Side-chain swaps in a minibinder against EspL

The target was the secretion protein EspL from Mycobacteriaceae.

Target sequence: MATRAEKSSEMIDKLLDAVYRWENKVAAFTATGDPDDDIVLTHDGRGRLIGCDIRAGLQEELTVGELEDAMNDAIAKNAERTYAGIQAMAAEFRKEFAQIPEEFAQHPVAAEFAAALRGVG

Starting binder: DEEEEDEEEIEILKGLIEKIKSLLEAYLEGKKRARNPREYLELQDAFMEVMKPLLEELRRLVSKTTNEDVVELIEAVLLAILFIMSKIA

Backbone model:
């Protein structure tokens, strides 16, 4: 059986590994709009616009004002898509920590620590 | 001196707890103010960058301590970190 110190060390390593996995997921993340749309945007995991495809001929079908409105709408929609994707990654990451390991849940101050943290989050 | 070393370890852990509380408060305030995906991700990246050295310091302490009271405090810090990680990512 691992000692309390060994169990703590294992949990610290798990947390560090999780932080690095999160960073890798963010680095690989992109969100791209519906390929059937007139304007298809791609954002990266930092929310930067890294791709923009406009259907050929669209500028001949729309006035300048209509094209500006379509672009602004596409940007807003893809920003929402990006945010939703990031929230999905965060939800998946949180599942790894949905329950406190049993050995830590028995800690004498667990309830008071949880109450204090609950007030901020 | 074993007592002096233990007292130093406890003071380091108290400092880590205060940094973690500060980090959580800063994250929650930033989250309330974030208006787009870029600001949200920048906040999360900053949080993870600060969390890494805190975890490394905690790993150093746990590897050298022989005092059960210090181990118990390390466990309390880990509980705080686990709750924060469950809410932040």
């Amino acid at each position: 059986m691992a000692t309390r110190a060994e169990k703590s060390s294992e949990m610290i390593d798990k947390l560090l590994d999780a932080v690095y996995r999160w960073e890798n997921k963010v680095a690989a993340f992109t969100a791209t709009g519906d390929p059937d749309d007139d304007i298809v945007l791609t954002h990266d995991g930092r929310g930067r616009l890294i791709g923009c495809d406009i259907r050929a001929g669209l500028q001949e079908e729309l006035t300048v004002g209509e094209l500006e409105d379509a672009m602004n709408d596409a940007i807003a929609k893809n920003a929402e898509r990006t945010y939703a994707g990031i929230q999905a990654m965060a939800a998946e990451f949180r599942k790894e920590f949905a329950q406190i390991p049993e050995e830590f849940a028995q800690h004498p101050v667990a309830a008071e620590f949880a109450a204090a943290l609950r007030g901020v989050g | 001196d074993e007592e002096e070393e233990d007292e130093e370890e406890i003071e380091i852990l108290k400092g880590l707890i205060e940094k973690i509380k500060s980090l959580l408060e800063a994250y929650l305030e930033g989250k309330k103010r974030a208006r787009n995906p870029r600001e949200y991700l920048e906040l999360q990246d900053a949080f993870m960058e600060v969390m890494k050295p805190l975890l490394e310091e905690l790993r150093r302490l746990v590897s050298k301590t022989t005092n059960e009271d210090v181990v118990e405090l390390i466990e309390a810090v880990l509980l705080a970190i686990l709750f924060i990680m469950s809410k932040i990512a």

All structures and outcomes here come from a predictive model rather than from measurement, and real binding may differ.

Step 1, Leu28Val/Glu75Asp in the binder, left predicted affinity about the same. Val28, in the first helix, touched target Val120 as leucine had. In the third helix, Asp75 kept the salt bridge to target Arg4 and the contact with Phe104, while trading His107 for a hydrogen bond to Ser8. The starting binder remained the parent sequence.

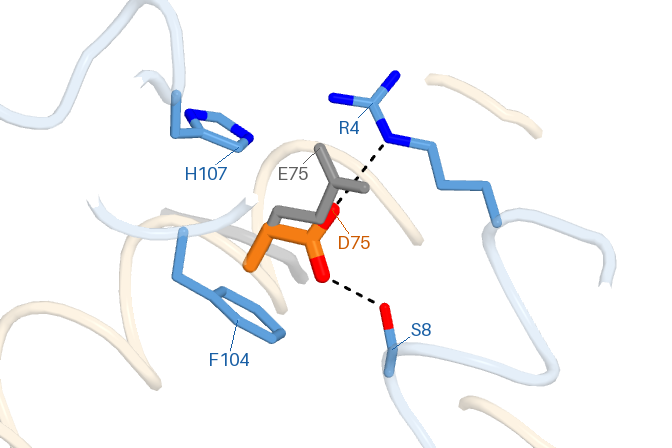
Glu75Asp near target Arg4, Ser8, Phe104 and His107, with the old side chain gray, the new one orange and target residues blue. Each close-up shows one of several predicted models, with close polar atoms joined by dashes; only those that persist from model to model count as bonds in the text.

Step 2, Asp45Ala/Arg59Lys/Ile84Val, made no real difference to predicted binding. In the second helix, Ala45 still touched target Arg46 but could not form a salt bridge. Lys59 preserved the salt bridge to target Asp13 and added a hydrogen bond to Ser9, while Val84 lost a marginal contact with target Leu117. Gains and losses may have cancelled, and the swaps were dropped.

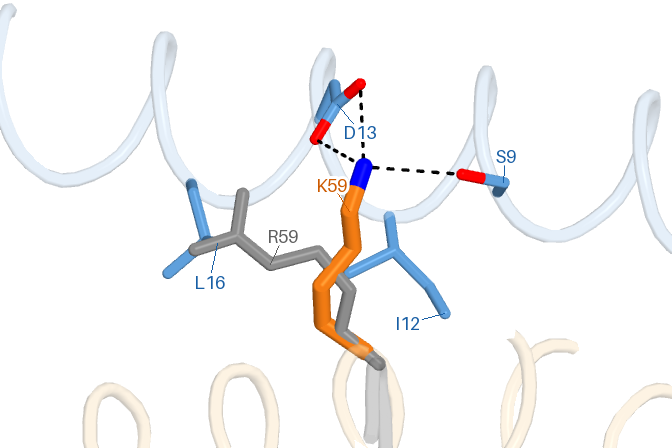
Arg59Lys beside target Ser9, Ile12, Asp13 and Leu16.

Step 3, Pro37Leu/Arg38Lys/Leu58Asp, was predicted to impair binding and was discarded. Leu37 added target Thr82 to proline's contacts with Ala79 and Tyr83, and Lys38 gave up only a faint touch on the target's Arg46 loop. The likeliest culprit was Asp58, which put a charge against hydrophobic target Ile12 where leucine had been, although it was not tested alone.

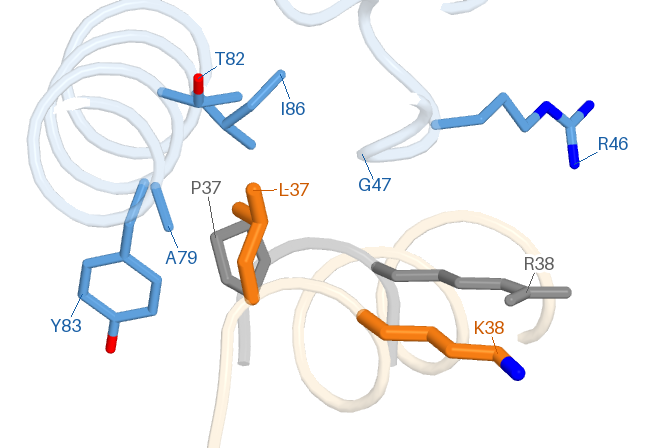
Pro37Leu/Arg38Lys near target Arg46, Gly47, Ala79, Thr82 and Tyr83.

With Leu79Glu/Ile81Thr in step 4, predicted affinity decreased. Leu79 had rested on target Ile100 and Ala110, whereas glutamate reached only Ala105. Thr81 hardly met target Leu15, which isoleucine had covered. The loss of nonpolar contact along the third helix was a plausible cause, and neither swap was kept.

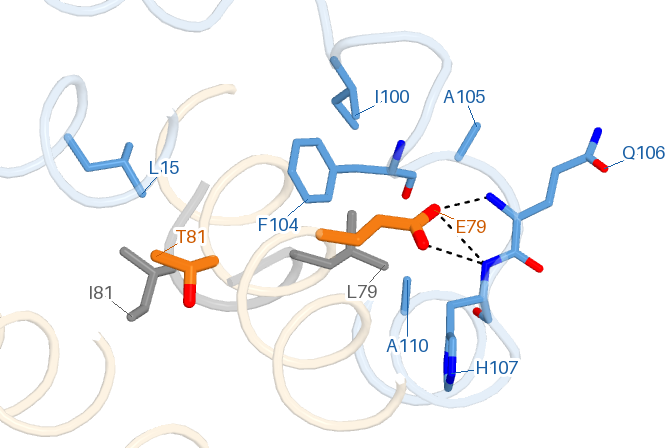
Leu79Glu/Ile81Thr among target Leu15, Ile100, Ala105 and Ala110.

Step 5, Val71Leu/Ala89Ser, left predicted binding essentially unchanged. Leu71 lay against target Arg4 and Ala5, just as valine had. At the binder's C-terminus, Ser89 met target Arg94 instead of the aromatic Trp22 and Phe93. The parent sequence stayed as it was.

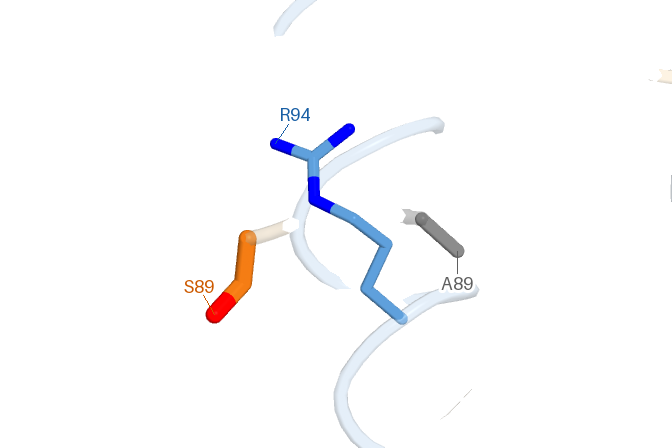
Ala89Ser beside target Arg94, with the old binder overlaid on the new pose.

In step 6, Lys52Glu/Phe83Ser lowered predicted affinity. Lys52 had lain across target Val19 and Tyr20 and paired with Glu23. Glutamate hydrogen-bonded to Tyr20 but lost the other two partners. Ser83 was too small to replace phenylalanine against target Ile100, Ala114 and Leu117. Either the broken salt bridge or the vacated hydrophobic patch could have been responsible, and both swaps were abandoned.

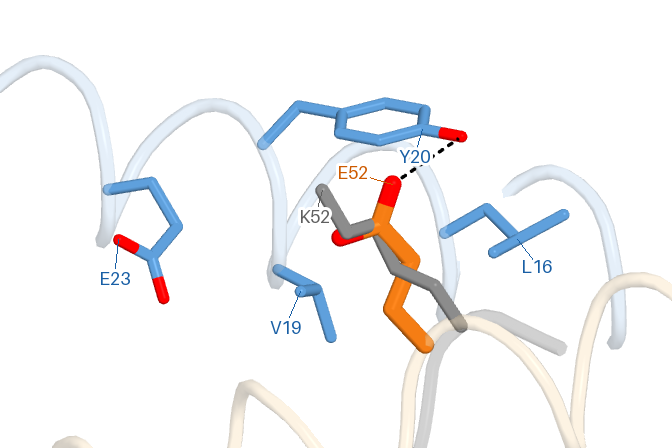
Lys52Glu near target Leu16, Val19, Tyr20 and Glu23.

Step 7, Arg38Glu/Val71Leu, was predicted to improve binding and gave a new parent sequence. Leu71 again kept valine's contacts with target Arg4 and Ala5, and Glu38 only brushed target Gly45 and Arg46, so direct contacts explained little. Since Val71Leu had brought no gain alongside Ala89Ser, the charge reversal may have mattered, as an acid should suit a target loop carrying Arg46 and Arg48.

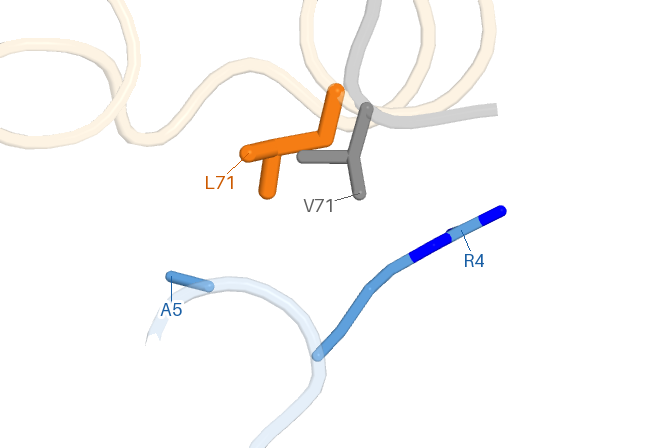
Val71Leu against target Arg4 and Ala5.

Step 8 introduced Pro37Ile/Leu41Gln/Gln44Ile, and predicted affinity increased. In the parent sequence, Pro37 had touched only target Tyr83, but isoleucine also reached Arg46, Gly47, Thr82 and Ile86. Gln41 gave up target Ile86, kept Val26, met Arg46 and hydrogen-bonded to the Gly45 backbone. Ile44 offered target Trp22 a more hydrophobic partner than glutamine. Together they appeared to seat this end of the second helix more snugly, and all three were carried forward.

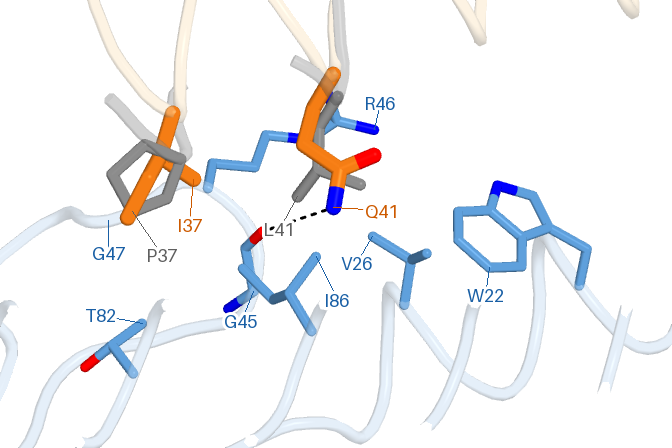
Pro37Ile/Leu41Gln among target Val26, Gly45, Arg46, Gly47, Thr82 and Ile86.

After Ile37Val/Gln41Met/Glu42Ile in step 9, predicted affinity held roughly level. Val37 retreated to target Tyr83 alone. Met41 lost the backbone hydrogen bond but gained target Trp22 and Ile86, perhaps making up for its smaller neighbour. Ile42 made no lasting contact, where glutamate had grazed target Arg46. None was adopted.

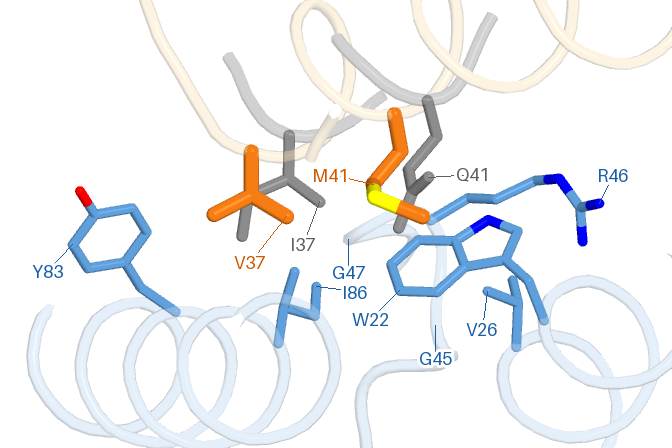
Ile37Val/Gln41Met near target Trp22, Val26, Gly45, Arg46, Tyr83 and Ile86.

Step 10, Met85Gln/Ser86Ala, was predicted to impair binding and was set aside. The partners did not change: position 85 still lay against target Phe93 and Phe97, and position 86 still skimmed Arg94 and Phe97. Chemistry offered a possible reason, because a polar amide is harder to bury against aromatic rings than methionine is.

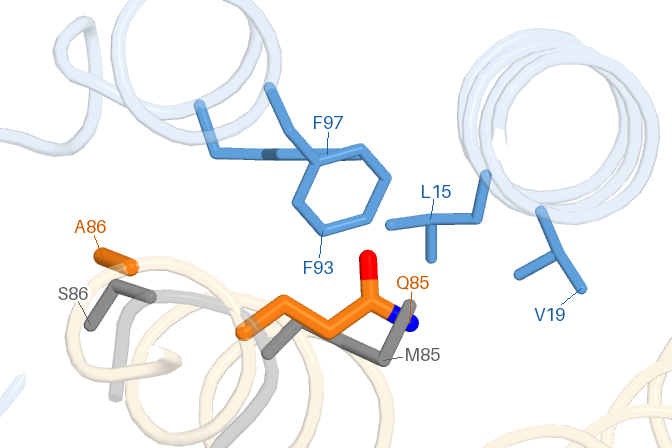
Met85Gln/Ser86Ala near target Leu15, Val19, Phe93 and Phe97.

Met48Phe/Glu56Arg, in step 11, raised predicted affinity. Phe48 took over methionine's place among target Val19, Trp22 and Phe93, where a ring may have fitted the aromatic surroundings better. Arg56 hydrogen-bonded to target Tyr20, whereas glutamate had only skimmed Leu16. Binder Lys52, Leu55 and Met85 also gained hydrophobic contacts. The two swaps could not be credited separately, and both entered the parent sequence.

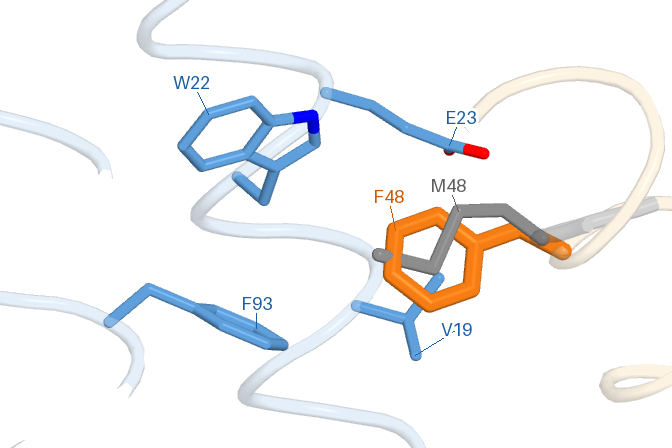
Met48Phe among target Val19, Trp22, Glu23 and Phe93.

Step 12, Glu72Gln/Leu78Val, had little effect on predicted binding. Gln72 made firmer contact with target Arg4 than glutamate had. Val78 lost target Ser8 but held Met11 and Ile12, suggesting that a smaller aliphatic residue was tolerated there. The parent sequence was retained.

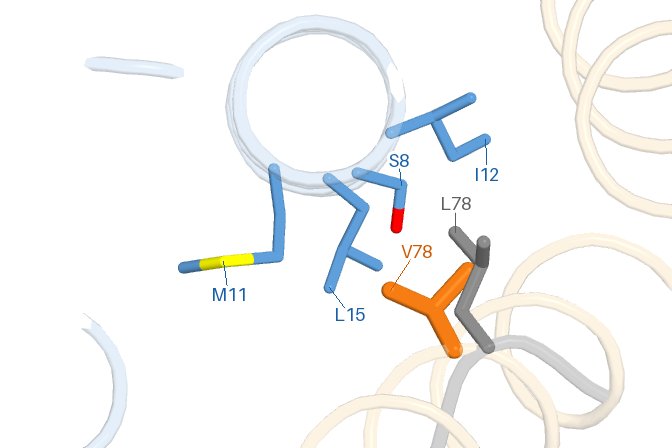
Leu78Val beside target Ser8, Met11, Ile12 and Leu15.

For Phe48Ile/Lys87Ala in step 13, the prediction was a decrease in affinity. Ile48 kept target Trp22 but lost Val19 and Phe93, meeting the charged Glu23 instead. The short, branched side chain apparently could not span the site as methionine and phenylalanine had. Ala87 also gave up most of lysine's contact with target Leu117. Neither swap was kept.

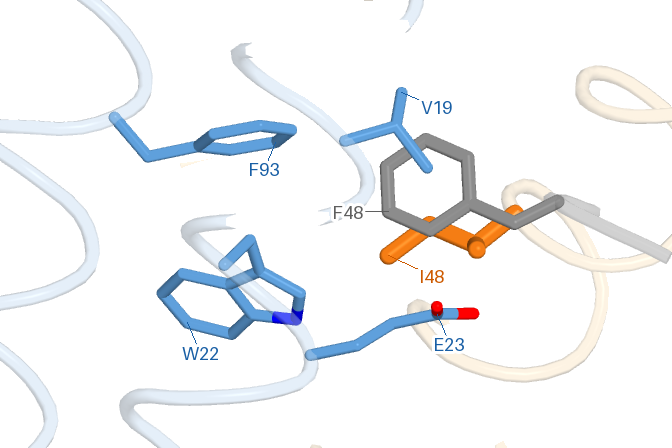
Phe48Ile near target Val19, Trp22, Glu23 and Phe93.

Step 14 made Glu68Phe/Leu78Phe, and predicted affinity fell. Phe68 still touched target Arg4 but forfeited the salt bridge. Phe78 held target Met11 and Ile12 and exchanged Ser8 for Leu15, while binder Ile81 lost Leu15 and binder Leu82 lost Met11. The ring may have crowded out its neighbours, though the missing charge pair could also have counted. The pair was dropped.

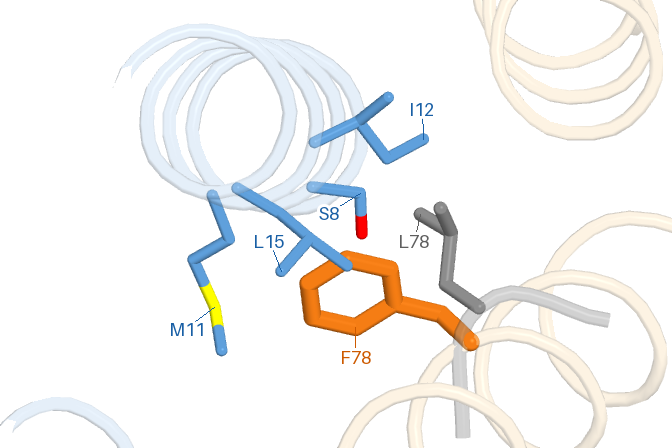
Leu78Phe against target Ser8, Met11, Ile12 and Leu15.

Step 15, Glu72Ser/Phe83Met/Ser86Ala, left predicted affinity close to that of the parent sequence and was not adopted. Ser72 hydrogen-bonded to target Arg4, which glutamate had only brushed. Met83 kept target Ala114 and Leu117 and traded Phe113 for Ile100, so unlike serine it still covered the patch. Ala86 touched target Phe97 as serine had, and its apparent harmlessness here pointed to Met85Gln as the problem in step 10.

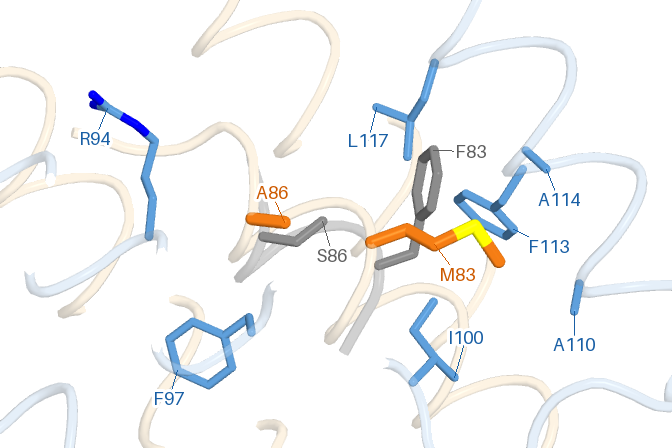
Phe83Met/Ser86Ala near target Phe97, Ile100, Phe113, Ala114 and Leu117.

In step 16, Ala76Glu/Leu78Ile/Leu79Thr was predicted to improve binding. Glu76 reached target His107 and Val109, where alanine had scarcely touched Val109. Ile78 kept leucine's partners and added target Phe104. Thr79 gave up target His107, stayed against Phe104, hydrogen-bonded to its backbone and gained Val109 and Ala110. Threonine's small size and hydroxyl may have suited a spot where the long, charged glutamate had lost contacts. All three swaps joined the parent sequence, with their individual shares unresolved.

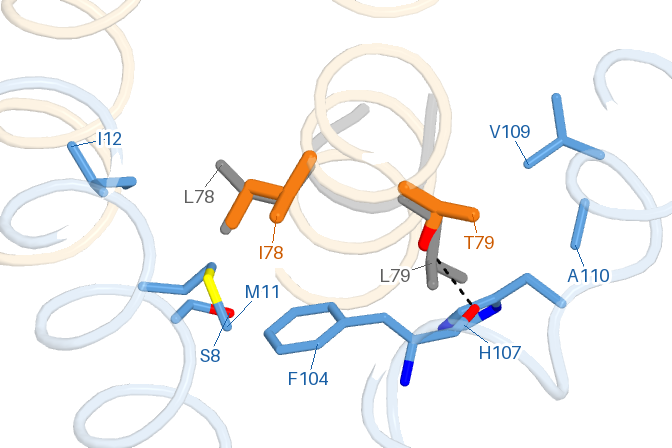
Leu78Ile/Leu79Thr among target Ser8, Met11, Ile12, Phe104, Val109 and Ala110.

Step 17, Phe48Tyr/Leu82Met, decreased predicted affinity and was discarded. Tyr48 kept target Val19, Trp22 and Phe93, but may have paid for bringing a hydroxyl into a nonpolar site. Met82 held target Met11, Leu15 and Ile100 while losing leucine's contacts with Phe97 and Phe104. Either change could have accounted for the drop.

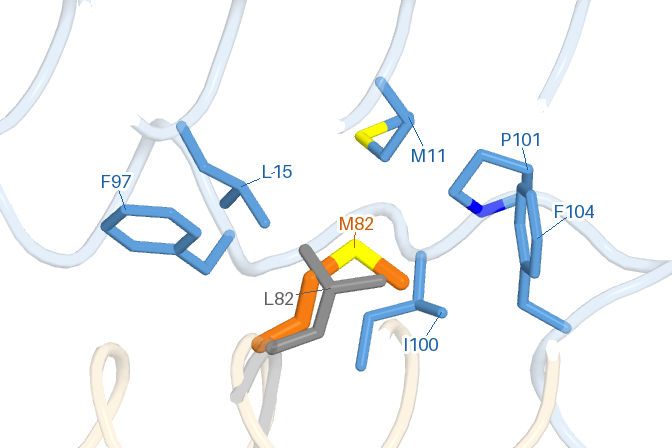
Leu82Met among target Met11, Leu15, Phe97, Ile100 and Phe104.

The best design was the parent sequence from step 16, carrying Pro37Ile/Arg38Glu/Leu41Gln/Gln44Ile/Met48Phe/Glu56Arg/Val71Leu/Ala76Glu/Leu78Ile/Leu79Thr. It was predicted to bind far better than the starting binder, and its interface was modelled with confidence.

Final binder: DEEEEDEEEIEILKGLIEKIKSLLEAYLEGKKRARNIEEYQELIDAFFEVMKPLLRELRRLVSKTTNEDVLELIEEVITAILFIMSKIA

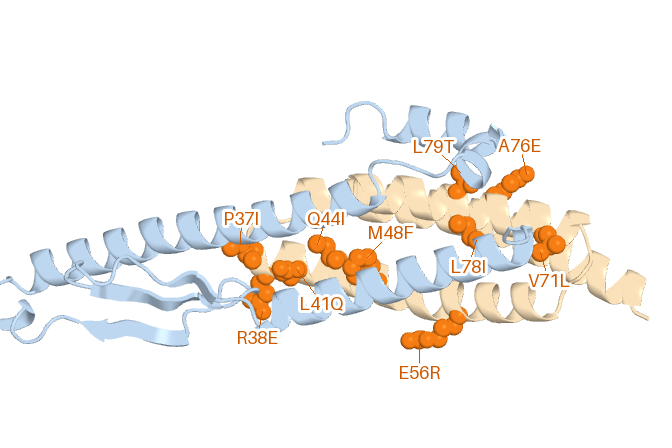
The final complex, with the target pale blue, the binder pale orange and side chains that differ from the start shown as orange spheres.

Overall, the predictions favored a hydrophobic core along the binder's second and third helices, although every swap was judged in combination with others. The core had phenylalanine at 48 against target Val19, Trp22 and Phe93, leucines at 55 and 58 against target Ile12, and methionine at 85 against target Phe93 and Phe97. Medium-sized aliphatic residues at 78 and 82 covered target Met11 and Phe104, and a large nonpolar residue at 83 covered the patch around target Ala114. Isoleucines at 37 and 44 met target Tyr83 and Trp22.

Around this core, the favored design placed acids near the target's arginines, with binder Glu38 pairing with Arg48, Asp45 with Arg46, and Glu68, Glu72 and Glu75 with Arg4. Basic residues at 52 and 59 paired with target Glu23 and Asp13. Binder Gln41 and Thr79 hydrogen-bonded to the target backbone, and Arg56 to target Tyr20. The changes to avoid, judging from the combinations predicted to impair binding, were acids at 52, 58 or 79, polar residues at 81, 83 or 85, isoleucine or tyrosine at 48, phenylalanine at 68 or 78, and methionine at 82.